# A nanobody against a bacterial DUF2267 protein

The target is a bacterial protein containing a DUF2267 domain. Its site is mostly helical and mixes aromatic and aliphatic side chains with polar and charged ones.

Target sequence: MSTNGLEVFDKTLQTTHIWLNEITAEIGPDRQVAWKVLSTVLHKLRDRLPVEVCAHLSAELPLLIRGVFYDQYQPARQPSDCRDFDEFTAEVSEWLTDTRPVDPKDAILSVFRALSRHLPEGQVRKVQEALPGDIREAWRNAALDVHPPPVQGERGRYGETGEPARA

The binder is a 120-residue nanobody with three binding loops, CDR1 to CDR3. Numbering runs sequentially along each chain and follows no antibody scheme.

Starting sequence: QVQLVESGGGLVQAGGSLRLSCAASGFTFSINLMAWYRQAPGKQRELVAAIIPPGLTASADFVKGRFTISRGNAKNTVYLQMNSLSVEDTAVYYCATQFVGEDTFVPDYWGQGTQVTVSS

Predicted complex (target, then binder):
């Protein structure tokens, strides 16, 4: 049973669970681990993006995931330097040490695939282009066969439709 | 071990204010939903207010803008500022958390509660 009239929280939890189910299919069945993985990878990705790119990317995220994307965000210190995928992986790995063991490359790639699946292709491409080439290519290679889900309603959605998500 | 410890309850005159606190430990506080519920004698426990990252809030209709939920991530603490209290607000107030990964929207963990008594 949902809480008294908190419909927006119910919707964003349902949407978040769709992402988590996809991630658990790749990294193991523990949704708490998947949530930590999603949150961590988004934070490390966010910190390597220019503020304008972060604003555009976040506009495509479901509400709860968008909220976590901005948790402790410090735009005056962005973007952080990161030269290759191995360095990115090491940073993610350090933030996952208090969860069940997860291969940090698998964790990163599962999130990249979820982003490619749920966000408009043009926005994913803009984010990829703002990243160092090694990371961009790792993302592109991991997402070669990712297919977008069927388009849902226009408001509060992810994917290519409607006017609320600007690009 | 998840632990939620409420404080700040007590006796207050109608029209008065209280600030409840809930210290949380044993989980990643900043990425999960936190809420305040209340239960008056003979009634079912009901949502008062909820907060999700990074600080989006919602409250029950009966709150009518009188209560404000907030969080201090550095202190792993969630707060409920309660203003313009009336006798109908007399209840045990519970801090609760829902882990985002769970299938249900019912909070997974509860504190022991703090009594708020509003005298007329």
């Amino acid at each position: 049973m949902s809480t008294n009239g908190l419909e927006v929280f119910d919707k964003t939890l349902q949407t978040t669970h769709i992402w988590l189910n996809e991630i658990t299919a790749e990294i193991g069945p523990d949704r708490q681990v998947a949530w930590k993985v999603l949150s961590t990878v988004l934070h490390k990705l966010r910190d390597r993006l220019p503020v304008e790119v972060c604003a555009h990317l976040s506009a495509e995220l479901p509400l709860l995931i968008r909220g976590v994307f901005y948790d402790q965000y410090q735009p005056a210190r962005q973007p952080s330097d990161c030269r290759d995928f191995d360095e990115f992986t090491a940073e993610v790995s350090e933030w996952l040490t208090d969860t069940r063991p997860v291969d940090p490359k698998d964790a990163i790639l599962s999130v990249f695939r979820a982003l490619s699946r749920h966000l408009p292709e043009g926005q994913v491409r803009k984010v990829q282009e703002a990243l160092p080439g090694d990371i961009r290519e790792a993302w592109r290679n991991a997402a070669l066969d990712v297919h977008p889900p069927p388009v849902q309603g226009e408001r509060g959605r992810y994917g290519e439709t409607g006017e609320p998500a600007r690009a | 071990q998840v632990q939620l410890v409420e404080s700040g309850g007590g006796l207050v005159q109608a029209g008065g204010s209280l600030r409840l606190s809930c210290a949380a430990s044993g989980f990643t506080f900043s990425i999960n939903l936190m809420a305040w519920y209340r239960q008056a004698p003979g009634k079912q426990r009901e949502l008062v207010a909820a907060i999700i990252p990074p600080g989006l809030t919602a409250s029950a209709d009966f709150v009518k803008g009188r209560f404000t939920i907030s969080r201090g991530n550095a202190k792993n603490t969630v707060y409920l500022q309660m203003n313009s209290l009336s006798v109908e607000d007399t209840a045990v107030y519970y801090c609760a958390t829902q882990f985002v990964g769970e299938d249900t929207f019912v909070p997974d963990y509860w504190g022991q509660g703090t009594q708020v008594t509003v005298s007329s």

All structures and binding effects here are computed; none is measured. Each step mutates the reference, the best design so far, and is compared with it.

## CDR2 and CDR3 against the helices

Problem: Step 1 combines S59D in CDR2 with F105Y in CDR3. S59 has no steady partner, while F105 rests on target L13. Which is predicted to bind more strongly, variant or reference?

Solution: The reference. The variant cannot be placed reliably on the target, and this step cannot separate the effect of the new charge from that of the new hydroxyl.

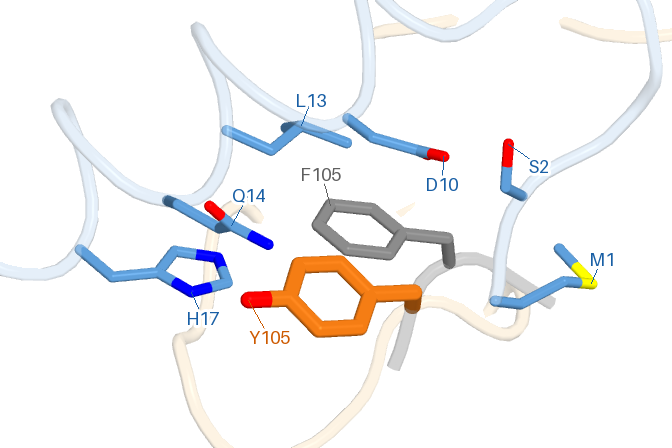
F105Y, with the old side chain gray, the new one orange and target residues, including D10, L13 and H17, blue. The close-ups each come from a single predicted structure, whose polar contacts are dashed; the text goes by what most predictions agree on, which may be fewer bonds.

Problem: Step 2 makes I52W in CDR2, where isoleucine packs against target F9 and L64. Does predicted binding get worse or better?

Solution: Worse, most likely. The modelled arrangement is uncertain, but tryptophan may be too bulky to fit against these two hydrophobic residues.

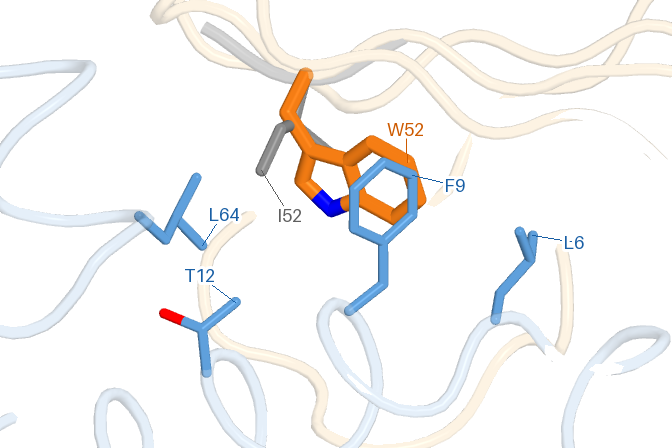
I52W, laid onto the reference's pose, near target F9 and L64.

Problem: Step 3 pairs Q98M and V100H in CDR3. Q98 grazes target L13; V100 lies against target W35 and L64, and its backbone hydrogen-bonds to target H17. Briefly, what does the pair do to predicted binding?

Solution: It impairs it, leaving no dependable pose. A polar ring may suit valine's greasy surroundings poorly, though the methionine could also contribute.

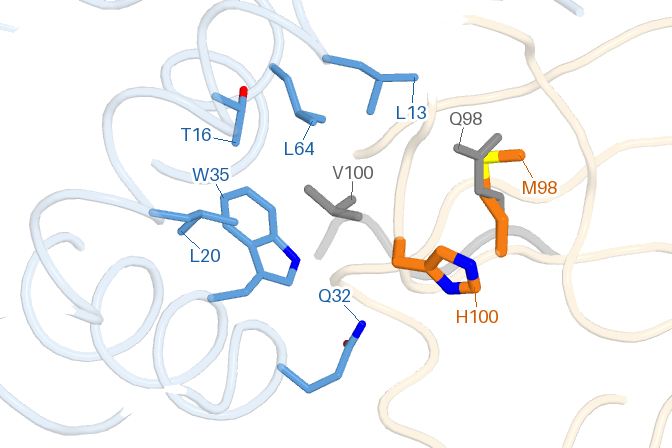
V100H and Q98M, laid onto the reference's pose, near target L13, W35 and L64.

Problem: Step 4, D103W, replaces a CDR3 aspartate that forms a salt bridge with target R31. Is predicted affinity enhanced?

Solution: No, diminished. The new contacts are unresolved; lost charge and added bulk are both plausible causes.

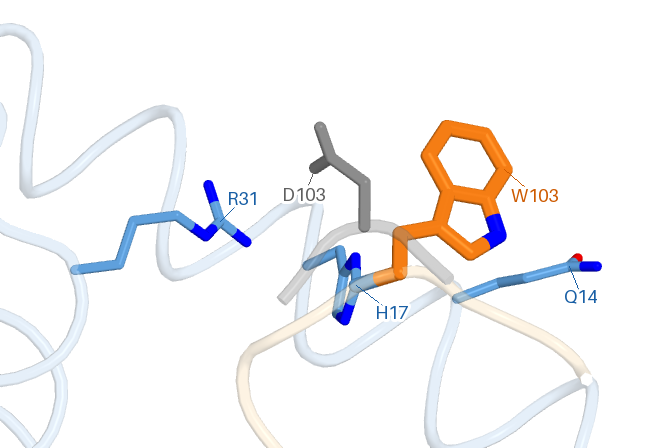
D103W beside target Q14, H17 and R31.

Problem: Step 5 makes F105Y alone, on the ring that touches target L13. Is it expected to disrupt association?

Solution: Yes, predicted association suffers, and the placement is again uncertain. The added hydroxyl is therefore costly even without S59D, perhaps because it sheds water without finding a partner.

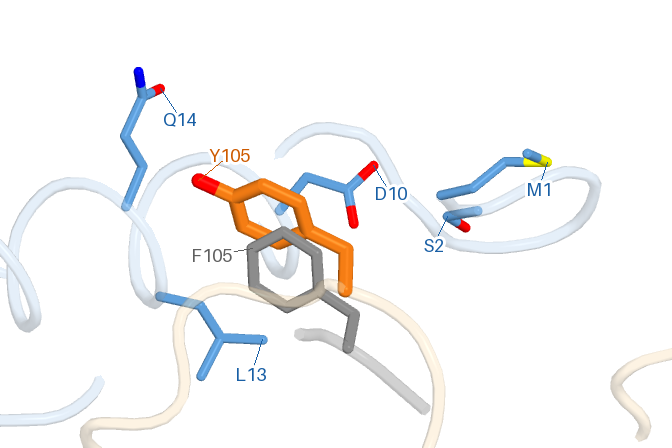
F105Y beside target D10, L13 and Q14.

## CDR2 near target G67

Problem: Step 6 makes P54F in CDR2, where proline touches only target G67. Should we expect binding to stay intact or change?

Solution: It is predicted to change for the better, and this variant becomes the reference. F54 reaches target L64, G67, V68 and D71. Glycine has no side chain, which probably leaves room for a broad ring to lie on the helix.

Elsewhere, binder F99 gains packing with target R31 and W35. The binder also gives up I31's backbone hydrogen bond to target W35, P53's contact with target V68 and D103's salt bridge, so that bridge appears dispensable here.

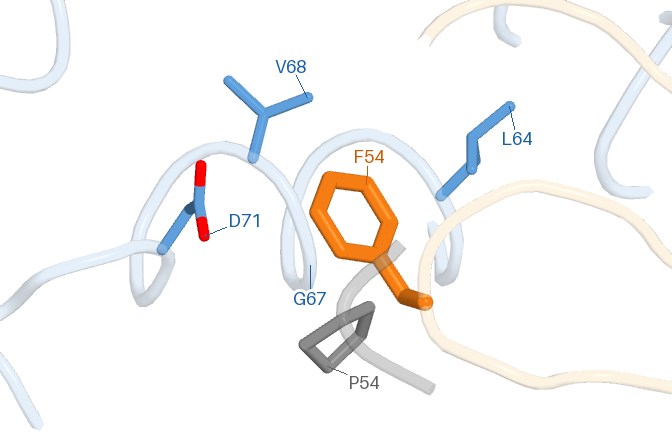
P54F beside target L64, G67, V68 and D71.

Problem: Step 7 joins A50W and F54Y in CDR2. A50 only brushes target L6 and F9, while F54 covers the patch around target G67. How does the variant rank against the reference?

Solution: The reference is predicted to bind far more strongly. No trustworthy pose emerges. Crowding at position 50 or a poorly accommodated hydroxyl at 54 could be responsible.

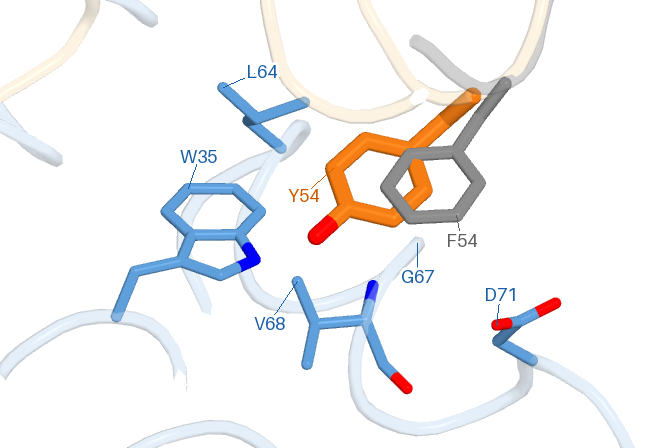
F54Y, laid onto the reference's pose, near target W35, L64, G67, V68 and D71.

## CDR1 and its neighbouring loops

Problem: Step 8 combines N32S in CDR1 with F99Y in CDR3. Binder N32 makes no lasting contact, whereas F99 sits against target R31, Q32 and W35. Is modelled binding better or worse?

Solution: Far worse, most likely, with no clear placement. Suspicion falls on the hydroxyl added to a well-packed ring, but N32S is not ruled out.

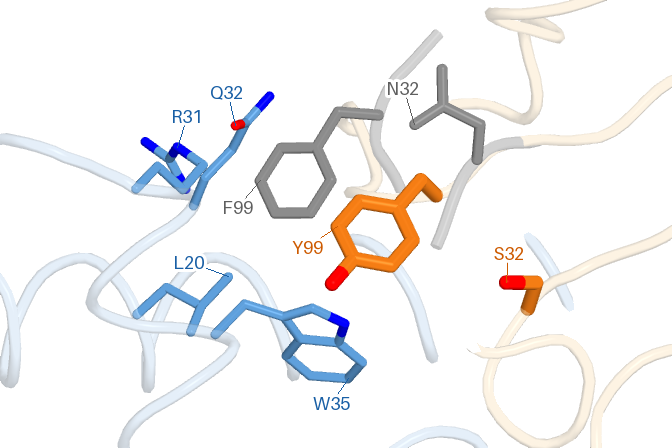
F99Y and N32S near target L20, R31, Q32 and W35.

Problem: Step 9 makes I31F and N32Y in CDR1. I31 leans on target Q32 and W35, and binder N32 still lacks a steady partner. In short, what happens to predicted binding?

Solution: It improves, and both mutations carry forward. F31 keeps the old contacts and adds target K36, while Y32 hydrogen-bonds to target Q32. Binder L33 and F54 gain packing on target L13 and W35 respectively, and the backbone of binder G101 bonds to target H17. The larger side chains plausibly reach surface the smaller ones miss, though neither earns the credit alone.

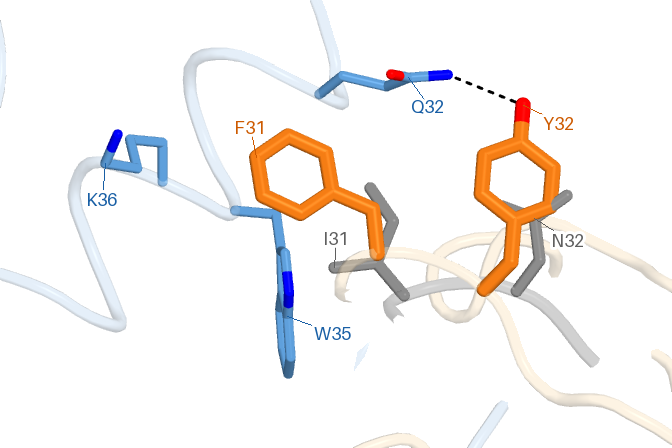
I31F and N32Y beside target Q32, W35 and K36.

Problem: Step 10 pairs F31I with F99R. Both rings touch target Q32 and W35, with F31 also meeting target K36 and F99 target R31. Does computed affinity rise?

Solution: No, it falls sharply, and the complex is poorly defined. Arginine may be repelled by target R31, and the return to isoleucine may forfeit some CDR1 packing.

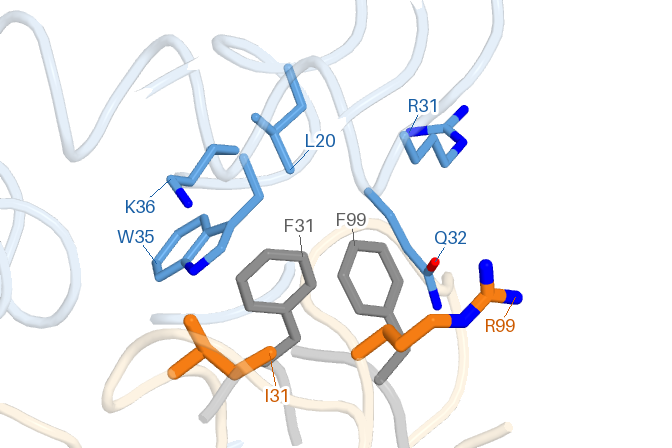
F31I and F99R near target R31, Q32, W35 and K36.

Problem: Step 11 makes A58S in CDR2, where alanine contacts target F9. Does it disrupt the modelled association?

Solution: No, association is about the same in the prediction, and the reference stays. S58 still touches target F9 and hydrogen-bonds to the backbone of target G5. Binder A50 loses target F9, and binder F54 trades target W35 for L64. The new bond may simply repay the cost of taking a hydroxyl out of water.

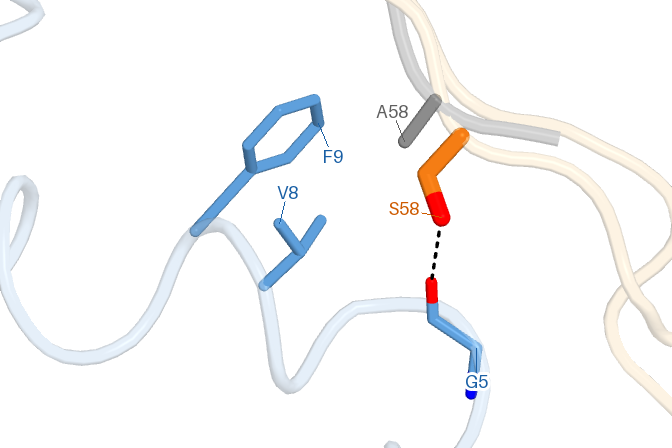
A58S beside target G5, V8 and F9.

Problem: Step 12 combines F31Y and I52V. F31 lies on target Q32, W35 and K36, and I52 on target F9 and L64. Should we expect binding to change?

Solution: Yes, it is predicted to improve, giving a new reference. Both positions keep their partners. Binder L56 gains target V8, while binder L47 loses target L6 and F54 loses target W35. These contacts do not clearly explain the gain.

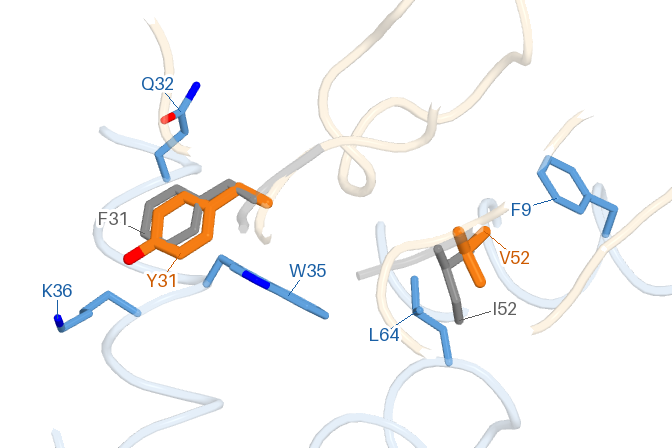
F31Y and I52V with target F9, Q32, W35, K36 and L64.

## CDR3 and the patch around target F9

Problem: Step 13 makes F99Q, replacing a ring that now touches target L20, R31, Q32 and W35. Which design is predicted to bind more strongly?

Solution: The reference. Q99 retains only target Q32, binder Y32 loses its hydrogen bond, and binder L56 leaves target V8. A flexible, polar amide apparently cannot replace the ring's broad hydrophobic face.

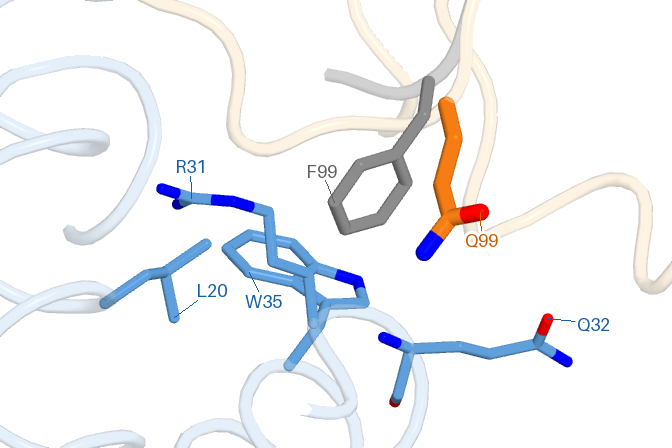
F99Q among target L20, R31, Q32 and W35.

Problem: Step 14 makes A50V and A58L in CDR2. Both alanines touch target F9, and A58 also meets target G5. Does predicted binding get worse or better?

Solution: Most likely neither, so the alanines stay. Both new residues contact target F9, and L58 exchanges target G5 for L6, but binder L56 loses target V8 and F9. The extra bulk seems only to redistribute packing.

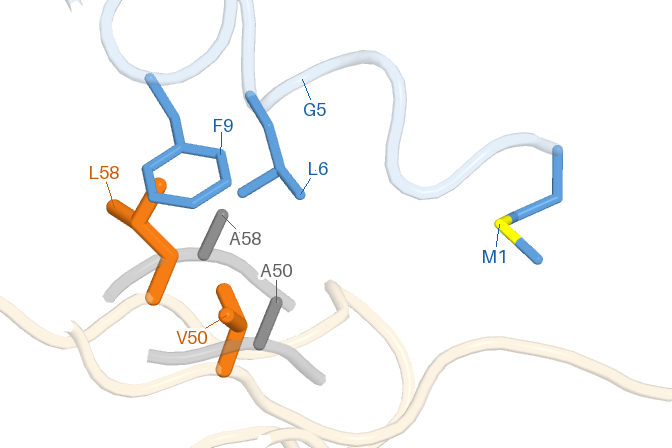
A58L and A50V near target M1, G5, L6 and F9.

Problem: Step 15 pairs F99I with F105I. F99 sits among target L20, R31, Q32 and W35, while F105 just skims target F9, D10 and L13. Briefly, what is the predicted effect on binding?

Solution: A large impairment, with no reliable pose. Branched isoleucine may be a poor substitute for a flat ring despite being hydrophobic, though the two positions' shares are unknown.

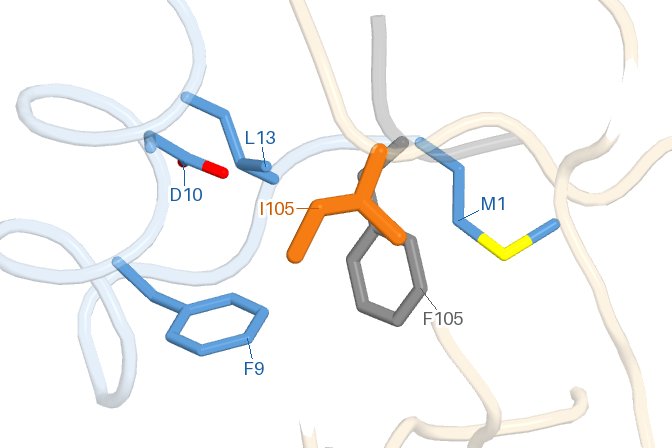
F105I beside target M1, F9, D10 and L13.

Problem: Step 16 combines Y32N and D103H. Binder Y32 hydrogen-bonds to target Q32, and D103 now rests on target H17. Is predicted affinity enhanced?

Solution: No, diminished. H103 still touches target H17, but binder N32 finds no steady partner and binder L56 loses target V8. Asparagine's shorter reach is a likely cause, although histidine may contribute.

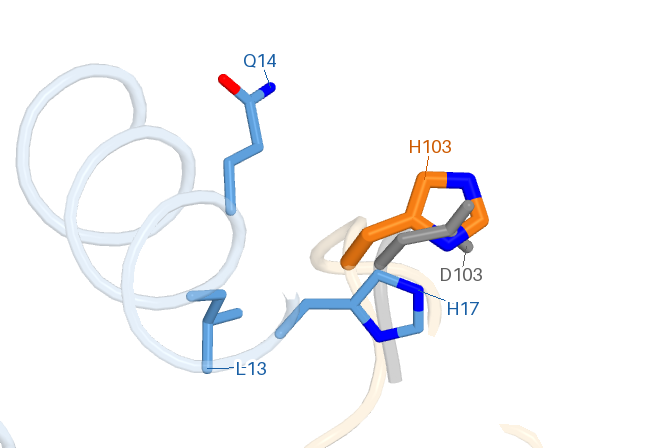
D103H beside target L13, Q14 and H17.

## The whole interface

The best design comes from step 12 and differs from the start by I31Y, N32Y, I52V and P54F. It is predicted to bind far better than the start, and its interface is modelled with confidence.

Final sequence: QVQLVESGGGLVQAGGSLRLSCAASGFTFSYYLMAWYRQAPGKQRELVAAIVPFGLTASADFVKGRFTISRGNAKNTVYLQMNSLSVEDTAVYYCATQFVGEDTFVPDYWGQGTQVTVSS

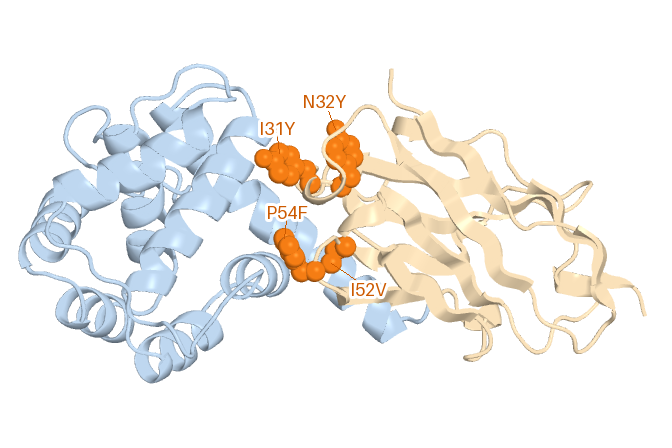
The final complex, with the target pale blue, the binder pale orange and side chains that differ from the start as orange spheres.

The predictions favor aromatic rings on this target's helices. The clearest cases are binder F54, over target G67 and V68, and binder F99, among target L20, R31, Q32 and W35. In CDR1 they favor an aromatic residue at 31 reaching target K36, together with a tyrosine at 32 bonding to target Q32, although that evidence comes from paired mutations.

Around target F9 and L64, they favor compact hydrophobic side chains such as binder V52 and V100. Alanine suffices at binder positions 50 and 58, and D103 and F105 are best retained. They disfavor tryptophan at 52 or 103, glutamine at 99 and tyrosine at 105, each tested alone. Tryptophan at 50, tyrosine at 54 and histidine at 100 are suspect from paired tests, and every variant that replaces F99 is predicted to bind more weakly.